Biochemist: Which surface does the binder cover on this target, an FeS cluster biogenesis domain-containing protein from Nitrospirota? The binder is a 94-residue minibinder.

Target sequence: MNTPDTTTPAPVVTLSESAVKEVKRLINVQGMTEGGLRLGVKGGGCSGLSYTINFDDKIGQYDAVYDIEGIKVIVDAKSAIYLQGTQLDFQKDLMGGQFKFVNPNANKTCGCGESFSA

Starting design: SNLLHMSKFARLLALRARRKVTEAFDNGENVSEARFFELFSKAYDEVVEDAKKSGDKDVLDLTPEEATADAMEAFAAAKELWKEKLAEFKAKNQ

In silico complex, binder last:
């Protein structure tokens, strides 16, 4: 009996279609030749922490690196603690839009979808 | 979180982080969640640095996936202690 075999580890974080499009747009505008999208967590925010987004050409020893729709996504082991199970979304508004981390699991809704800056 | 059954890296990290948390509260510090993450991050870097100095391949040869899983496990153990200490701190400083 053969079952579909998905042996590749699931990414700690996912990207929505709108986030993928906006990241690709930014990569093109910024002239990124190497590296990728670094997603992380730092102090600040509603729980005392906030999400970060940067374009980064460095990859550390324990950084997890994912290929999501052709985007290299980099997550350090410490930040993965808070990013596990979240989705990066891009929501357009009058200011041109903003990235948000959202938790598609309803049982984790507690302000984790805050806006943040890179 | 059961320290006895953790992998070596997770256990070293949990113990180091728990010590830093305890010391901070013993010094009268109000340890916020952001500060706790900072202390955990310092513990993480120190355990990795120590492994590099000693050539500890049980730590150095971890894959990113293994290191992430171990960090998550160690974080849960350290967070458990942090929550306990924070509650005690808040009760004393009403």
């Amino acid at each position: 009996m053969n079952t579909p075999d998905t042996t590749t580890p699931a990414p700690v974080v996912t990207l929505s279609e709108s986030a993928v499009k906006e990241v690709k747009r930014l990569i093109n505008v910024q002239g990124m030749t190497e590296g990728g999208l670094r997603l992380g967590v730092k102090g600040g925010g509603c729980s005392g922490l906030s999400y970060t987004i940067n374009f980064d050409d460095k990859i550390g020893q324990y950084d997890a690196v994912y290929d999501i729709e052709g985007i290299k996504v980099i997550v350090d082991a410490k930040s993965a603690i808070y990013l596990q199970g979240t989705q990066l979304d891009f929501q357009k508004d009058l200011m041109g839009g903003q990235f948000k981390f959202v938790n598609p699991n309803a049982n984790k809704t507690c302000g984790c979808g805050e806006s943040f800056s890179a | 979180s059961n320290l006895l059954h953790m992998s070596k890296f997770a256990r070293l990290l949990a113990l180091r982080a728990r010590r830093k948390v305890t010391e901070a509260f013993d010094n009268g510090e109000n340890v916020s969640e952001a500060r706790f993450f900072e202390l955990f991050s310092k513990a993480y870097d120190e355990v990795v640095e120590d492994a590099k100095k000693s050539g500890d391949k049980d730590v150095l040869d971890l894959t990113p996936e293994e290191a992430t899983a171990d960090a998550m496990e160690a974080f849960a153990a350290a967070k458990e202690l942090w929550k306990e200490k924070l509650a005690e701190f808040k009760a004393k400083n009403q």

Structural biologist: It covers the target helix carrying Ala77, Lys78, Ala80, Ile81 and Tyr82, the loop from Gln61 to Asp63, and Leu49 on a strand. Binder helices 2 and 4 supply most of the contacting side chains, while helix 3 hydrogen-bonds to the loop through its backbone. All structures and binding effects here are computed, with nothing measured.

Biochemist: Taking the starting design as our working design, what do the swaps F40L+V48I do in binder helix 2?

Structural biologist: The design ranks worse. Phe40 rests on target Ile81, a contact the smaller leucine fails to hold. Ile48 still meets target Tyr62, as valine does, but helix 3 loses its hydrogen bonds to the loop. Either swap could be responsible, and neither is kept.

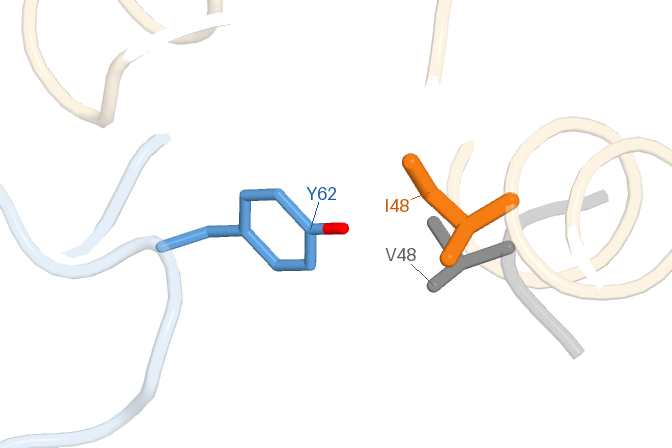
V48I beside target Tyr62, with the old side chain gray, the new one orange and target residues blue. Here and below, any dashes link polar atoms that lie close in one sampled model; some don't hold up in repeat predictions, and the text doesn't count them.

Biochemist: What about A71E+F75W, both in helix 4?

Structural biologist: The modelled interface deteriorates sharply, and the binder has no reliable placement. Ala71 only grazes target Ala77 and Ile81, while Phe75 lies against Ile81 and Tyr82. A charge and a larger ring may both be hard to fit on this nonpolar patch.

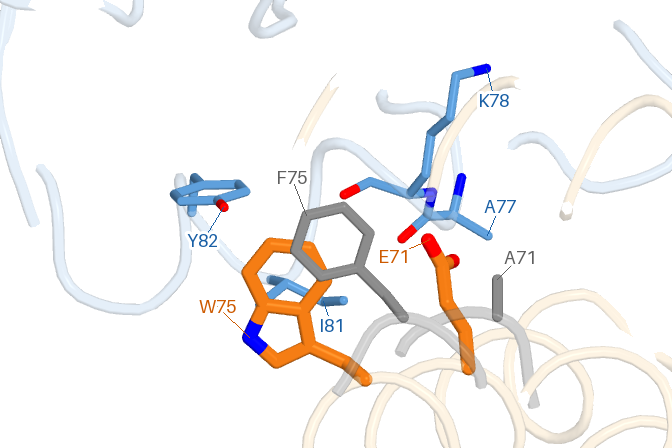
A71E+F75W with target Ala77, Lys78, Ile81 and Tyr82.

Biochemist: And E33M+A67R?

Structural biologist: That pair is expected to hurt. Methionine cannot reproduce Glu33's hydrogen bond to target Tyr82, and arginine puts a long, charged chain where Ala67 sits against target Tyr62. The binding geometry becomes uncertain, so I cannot separate the effects.

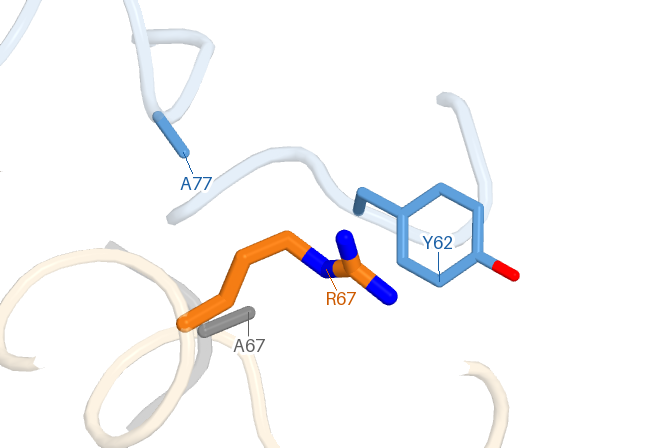
A67R near target Tyr62 and Ala77.

Biochemist: How does V59L+F75H fare?

Structural biologist: It is predicted to boost binding and becomes the working design. His75 preserves phenylalanine's packing on target Ile81 and Tyr82 and adds a hydrogen bond to Tyr82, as a ring with polar nitrogens can. Leu59, in helix 3, retains the backbone bond to target Tyr62. Binder Phe9 now reaches Tyr62 too, and binder Val48 and Lys52 reach target Gln61. Either swap may contribute.

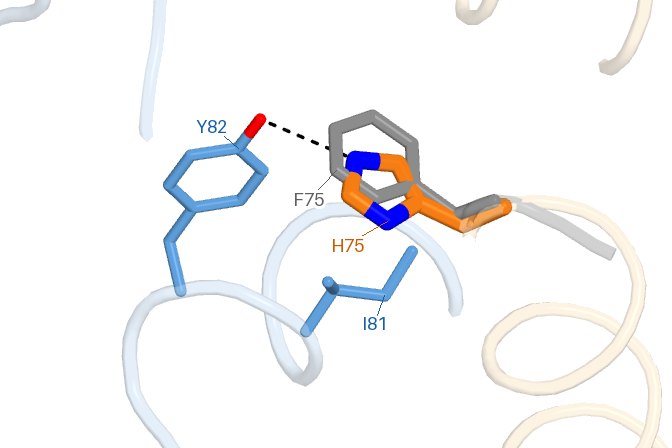
F75H with target Ile81 and Tyr82.

Biochemist: Suppose valine returns to position 59, in H5D+L59V.

Structural biologist: This is computed to be unfavorable, so Leu59 stays. Position 5, in a binder loop, has no lasting target contact with either side chain. Val59 keeps the backbone bond, but binder Phe9, Ser41 and Val48 lose touch with target Tyr62, Lys78 and Gln61, respectively. Leucine may support that packing indirectly, though the new aspartate could also matter.

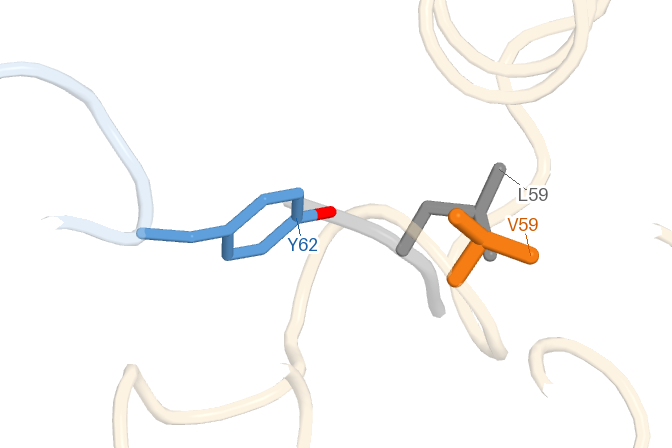
L59V beside target Tyr62.

Biochemist: What happens with Y44D+M72L?

Structural biologist: It ranks far worse, with no dependable binding arrangement. Tyr44, in helix 2, covers target Ala77 and Lys78, and Met72, in helix 4, spans target Ala80, Ile81 and Gln84. Aspartate might seem a good partner for lysine, but it gives up the ring's broad surface. Branched leucine may also fit less well than flexible methionine.

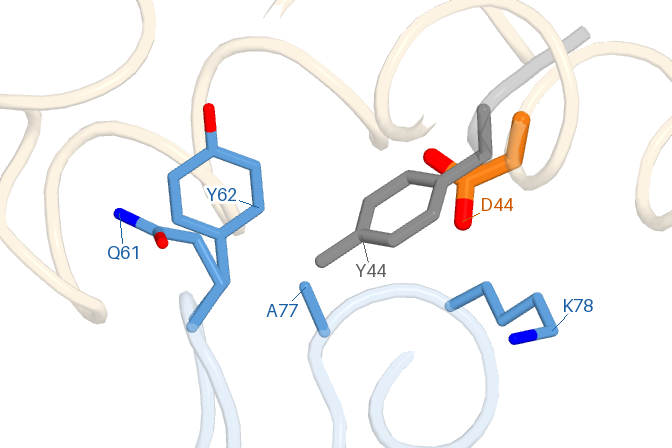
Y44D with target Gln61, Tyr62, Ala77 and Lys78.

Biochemist: Is D45M+A67N any different?

Structural biologist: It is predicted to diminish binding. Asp45, in helix 2, forms a salt bridge with target Lys78, whereas methionine finds no stable partner. Asn67 still touches target Tyr62, but binder Phe9, Val48 and Lys52 lose contacts with that loop. The missing charge pair is a plausible cost, although asparagine may share the blame.

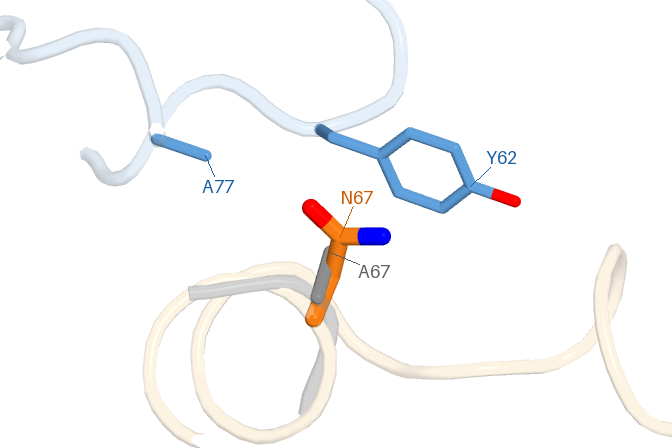
A67N near target Tyr62 and Ala77.

Biochemist: Where does Y44E+A71W land?

Structural biologist: Far below the working design in the ranking, and without a trustworthy pose. Glutamate removes the aromatic cover over target Ala77 and Lys78. Tryptophan puts the largest side chain where alanine already brushes target Ala77 and Ile81, so crowding is also possible.

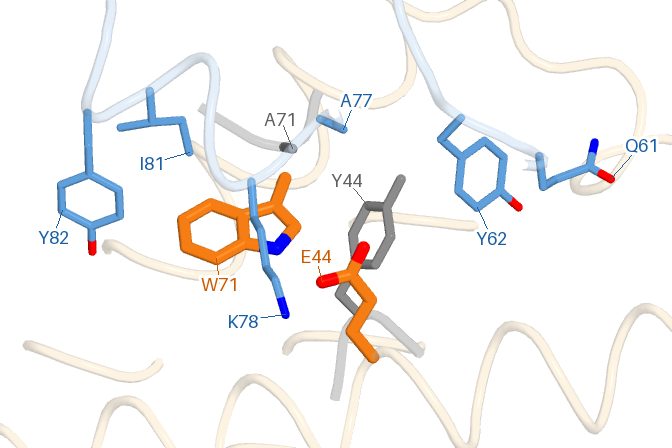
Y44E+A71W with target Tyr62, Ala77, Lys78 and Ile81.

Biochemist: What comes of F40K+D45N?

Structural biologist: The modelled interface deteriorates badly, leaving the binder's position unresolved. Lysine replaces the ring on target Ile81 with a positively charged chain, and neutral asparagine cannot maintain the salt bridge to target Lys78. Both changes plausibly work against a hydrophobic surface bordered by a positive charge.

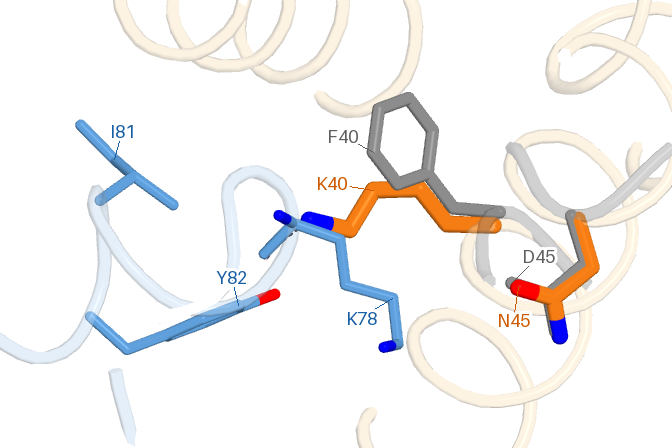
F40K+D45N with target Lys78, Ile81 and Tyr82.

Biochemist: And Y44Q+A71W, with a neutral residue at 44?

Structural biologist: That is computed to be strongly unfavorable too, again with no convincing placement. Avoiding the negative charge brings no rescue. Both this design and the glutamate version lose the ring over target Ala77 and Lys78 and add Trp71, so either feature could be the problem.

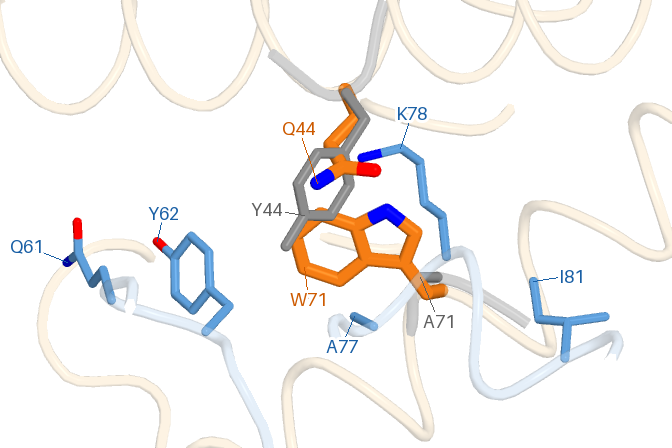
Y44Q+A71W with target Tyr62, Ala77, Lys78 and Ile81.

Biochemist: What does E65Q+M72F do to helix 4?

Structural biologist: Predicted binding is essentially unchanged, and the swaps are not kept. Gln65 touches target Pro9 just as glutamate does, suggesting that charge matters little there. Phe72 covers the same target residues as methionine, Ala80, Ile81 and Gln84, so this site appears to accept either hydrophobic shape.

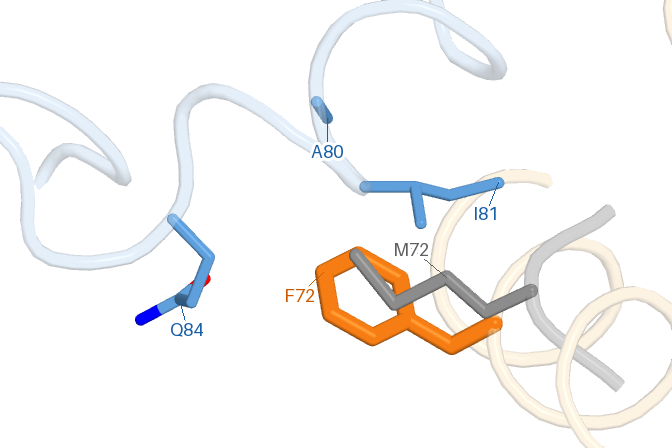
M72F with target Ala80, Ile81 and Gln84.

Biochemist: How about L59I+T68V?

Structural biologist: The pair is expected to hurt. In helix 4, valine does settle against target Ala77 and Ala80, which Thr68 only skims. Ile59 keeps the backbone bond to target Tyr62, but binder Phe9, Ser41 and Val48 lose the same contacts as with H5D+L59V. Those losses may outweigh any benefit at 68.

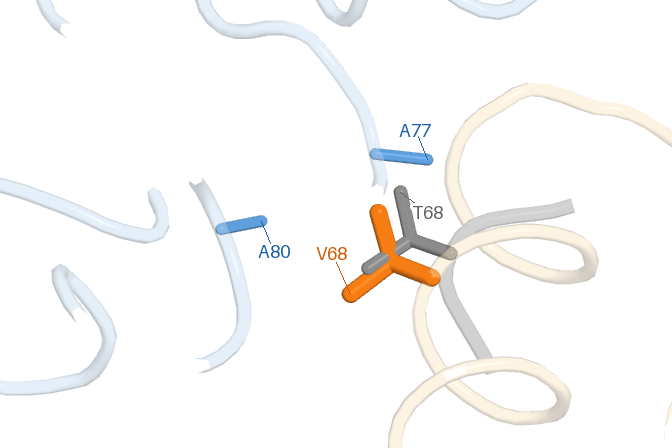
T68V with target Ala77 and Ala80.

Biochemist: What is the prediction for F40M+A67W?

Structural biologist: Much diminished binding, with no well-defined complex. Methionine replaces the flat ring on target Ile81 with a flexible chain, and tryptophan probably needs more room than Ala67 has beside target Tyr62. Every replacement so far at 40 or 67 belongs to a poorer design, though always with a second swap.

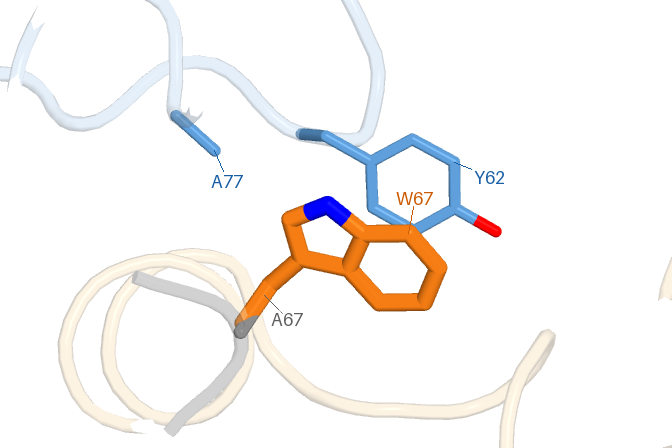
A67W near target Tyr62 and Ala77.

Biochemist: What if we combine Y44F+L59V?

Structural biologist: The modelled interface improves, making this the working design. Phe44 drops only the hydroxyl, stays on target Ala77 and Lys78, and now also packs against target Tyr62. Binder Glu33 gains contact with target Ser117. Val59 holds its backbone bond, with the familiar losses at binder Phe9, Ser41 and Val48. Since L59V also appears in a poorer design, Phe44 is the likelier source of the gain, perhaps because a wholly nonpolar ring fits better there.

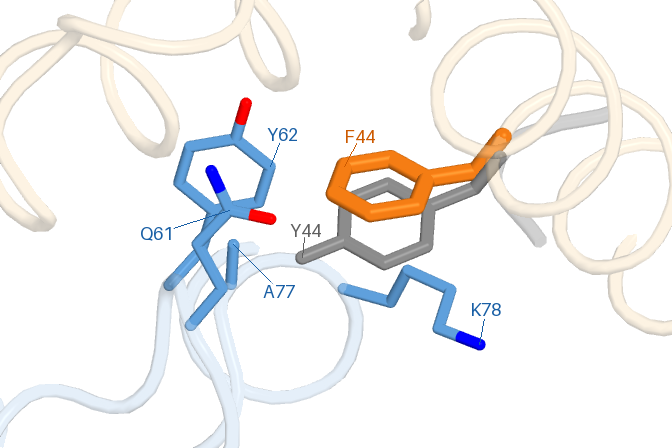
Y44F with target Gln61, Tyr62, Ala77 and Lys78.

Biochemist: How does helix 4 take P64H+A71F?

Structural biologist: The design ranks far worse, despite new contacts. Pro64 lies against target Tyr62, Asp63 and Ala64. Histidine keeps those partners, reaches target Ala77 and hydrogen-bonds to the backbone of Tyr62 and Ala64. Phe71 presses on target Lys78 and Ile81, where alanine makes only glancing contact with the helix. Meanwhile, binder Phe40, Phe44 and Val48 lose their hold on target Ile81, Ala77 and Tyr62, respectively. The added bulk seems to pry helix 2 away.

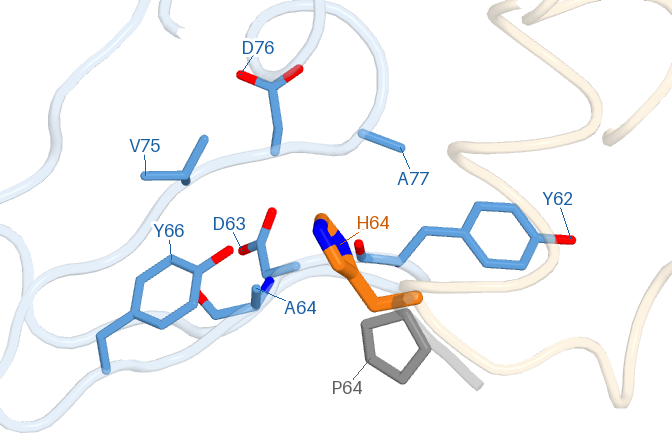
P64H with target Tyr62, Asp63, Ala64 and Ala77.

Biochemist: And T68I+F89W, in the same helix?

Structural biologist: This is computed to be favorable, and both swaps join the working design. Isoleucine turns threonine's light touch on target Ala77 and Ala80 into hydrophobic packing, though binder Ala34 loses contact with target Gly48. Neither ring at 89 engages the target consistently. That points to Ile68, without excluding an indirect effect of Trp89. Valine makes similar contacts in the poorer L59I+T68V design, so the partner swap or side-chain size may matter.

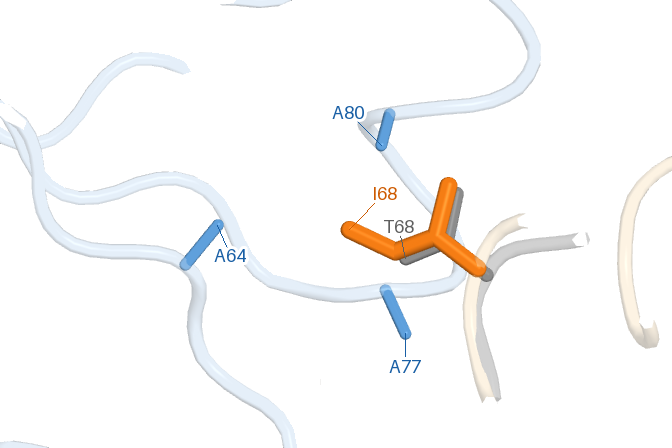
T68I with target Ala64, Ala77 and Ala80.

Biochemist: What about E33L+A69K?

Structural biologist: It ranks about level, so the working design stands. Glu33, in helix 2, by now lies on target Leu49 and Ser117 and hydrogen-bonds to the backbone of Ala118. Leucine touches the same residues without that bond, perhaps compensating through nonpolar contact. Position 69, in helix 4, stays clear of the target, and binder Ala34 and Phe37 merely trade some contacts.

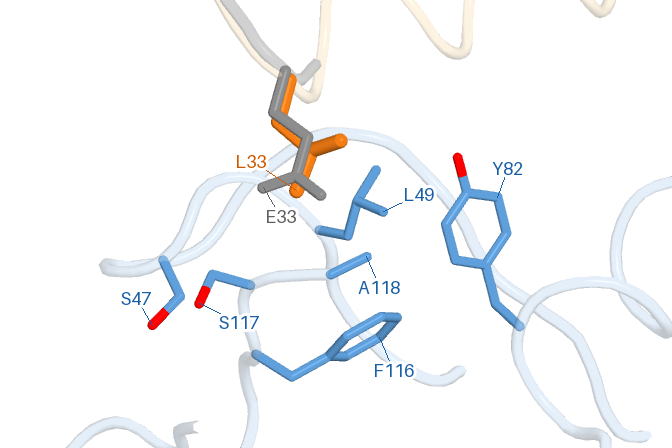
E33L with target Leu49, Tyr82, Ser117 and Ala118.

Biochemist: Which design is best overall?

Structural biologist: The one carrying Y44F+T68I+F75H+F89W, with position 59 back at valine. It ranks far better than the start, and its interface is predicted with confidence.

Final design: SNLLHMSKFARLLALRARRKVTEAFDNGENVSEARFFELFSKAFDEVVEDAKKSGDKDVLDLTPEEAIADAMEAHAAAKELWKEKLAEWKAKNQ

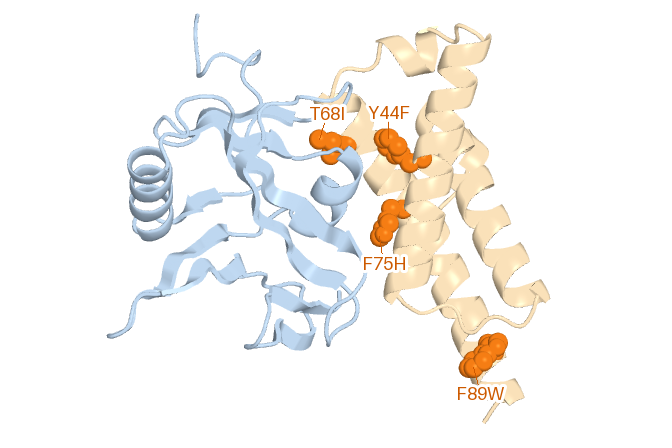
The final complex, with the target pale blue, the binder pale orange and side chains that differ from the start as orange spheres.

Biochemist: So what does this target want from a binder?

Structural biologist: The predictions favor close hydrophobic cover of its helix and the neighboring Tyr62. On binder helix 2, that means Phe37 against target Leu49 and Tyr82, Phe40 on Ile81, and Phe44 across Tyr62, Ala77 and Lys78. On helix 4, it means Ile68 over target Ala77 and Ala80, with methionine or phenylalanine at 72 against Ile81 and Gln84.

The favored polar contacts are binder Asp45 pairing with target Lys78, His75 hydrogen-bonding to target Tyr82, and the backbone of binder 59 and 60 holding the target loop. Binder positions 33, 65 and 69 look more tolerant.

Because the swaps come in pairs, single-residue lessons remain inferences. Still, the predictions argue against giving up the rings at binder 40 and 44, removing the charge at 45, or enlarging Pro64, Ala67 and Ala71, where compact side chains appear to let both helices sit close to the target.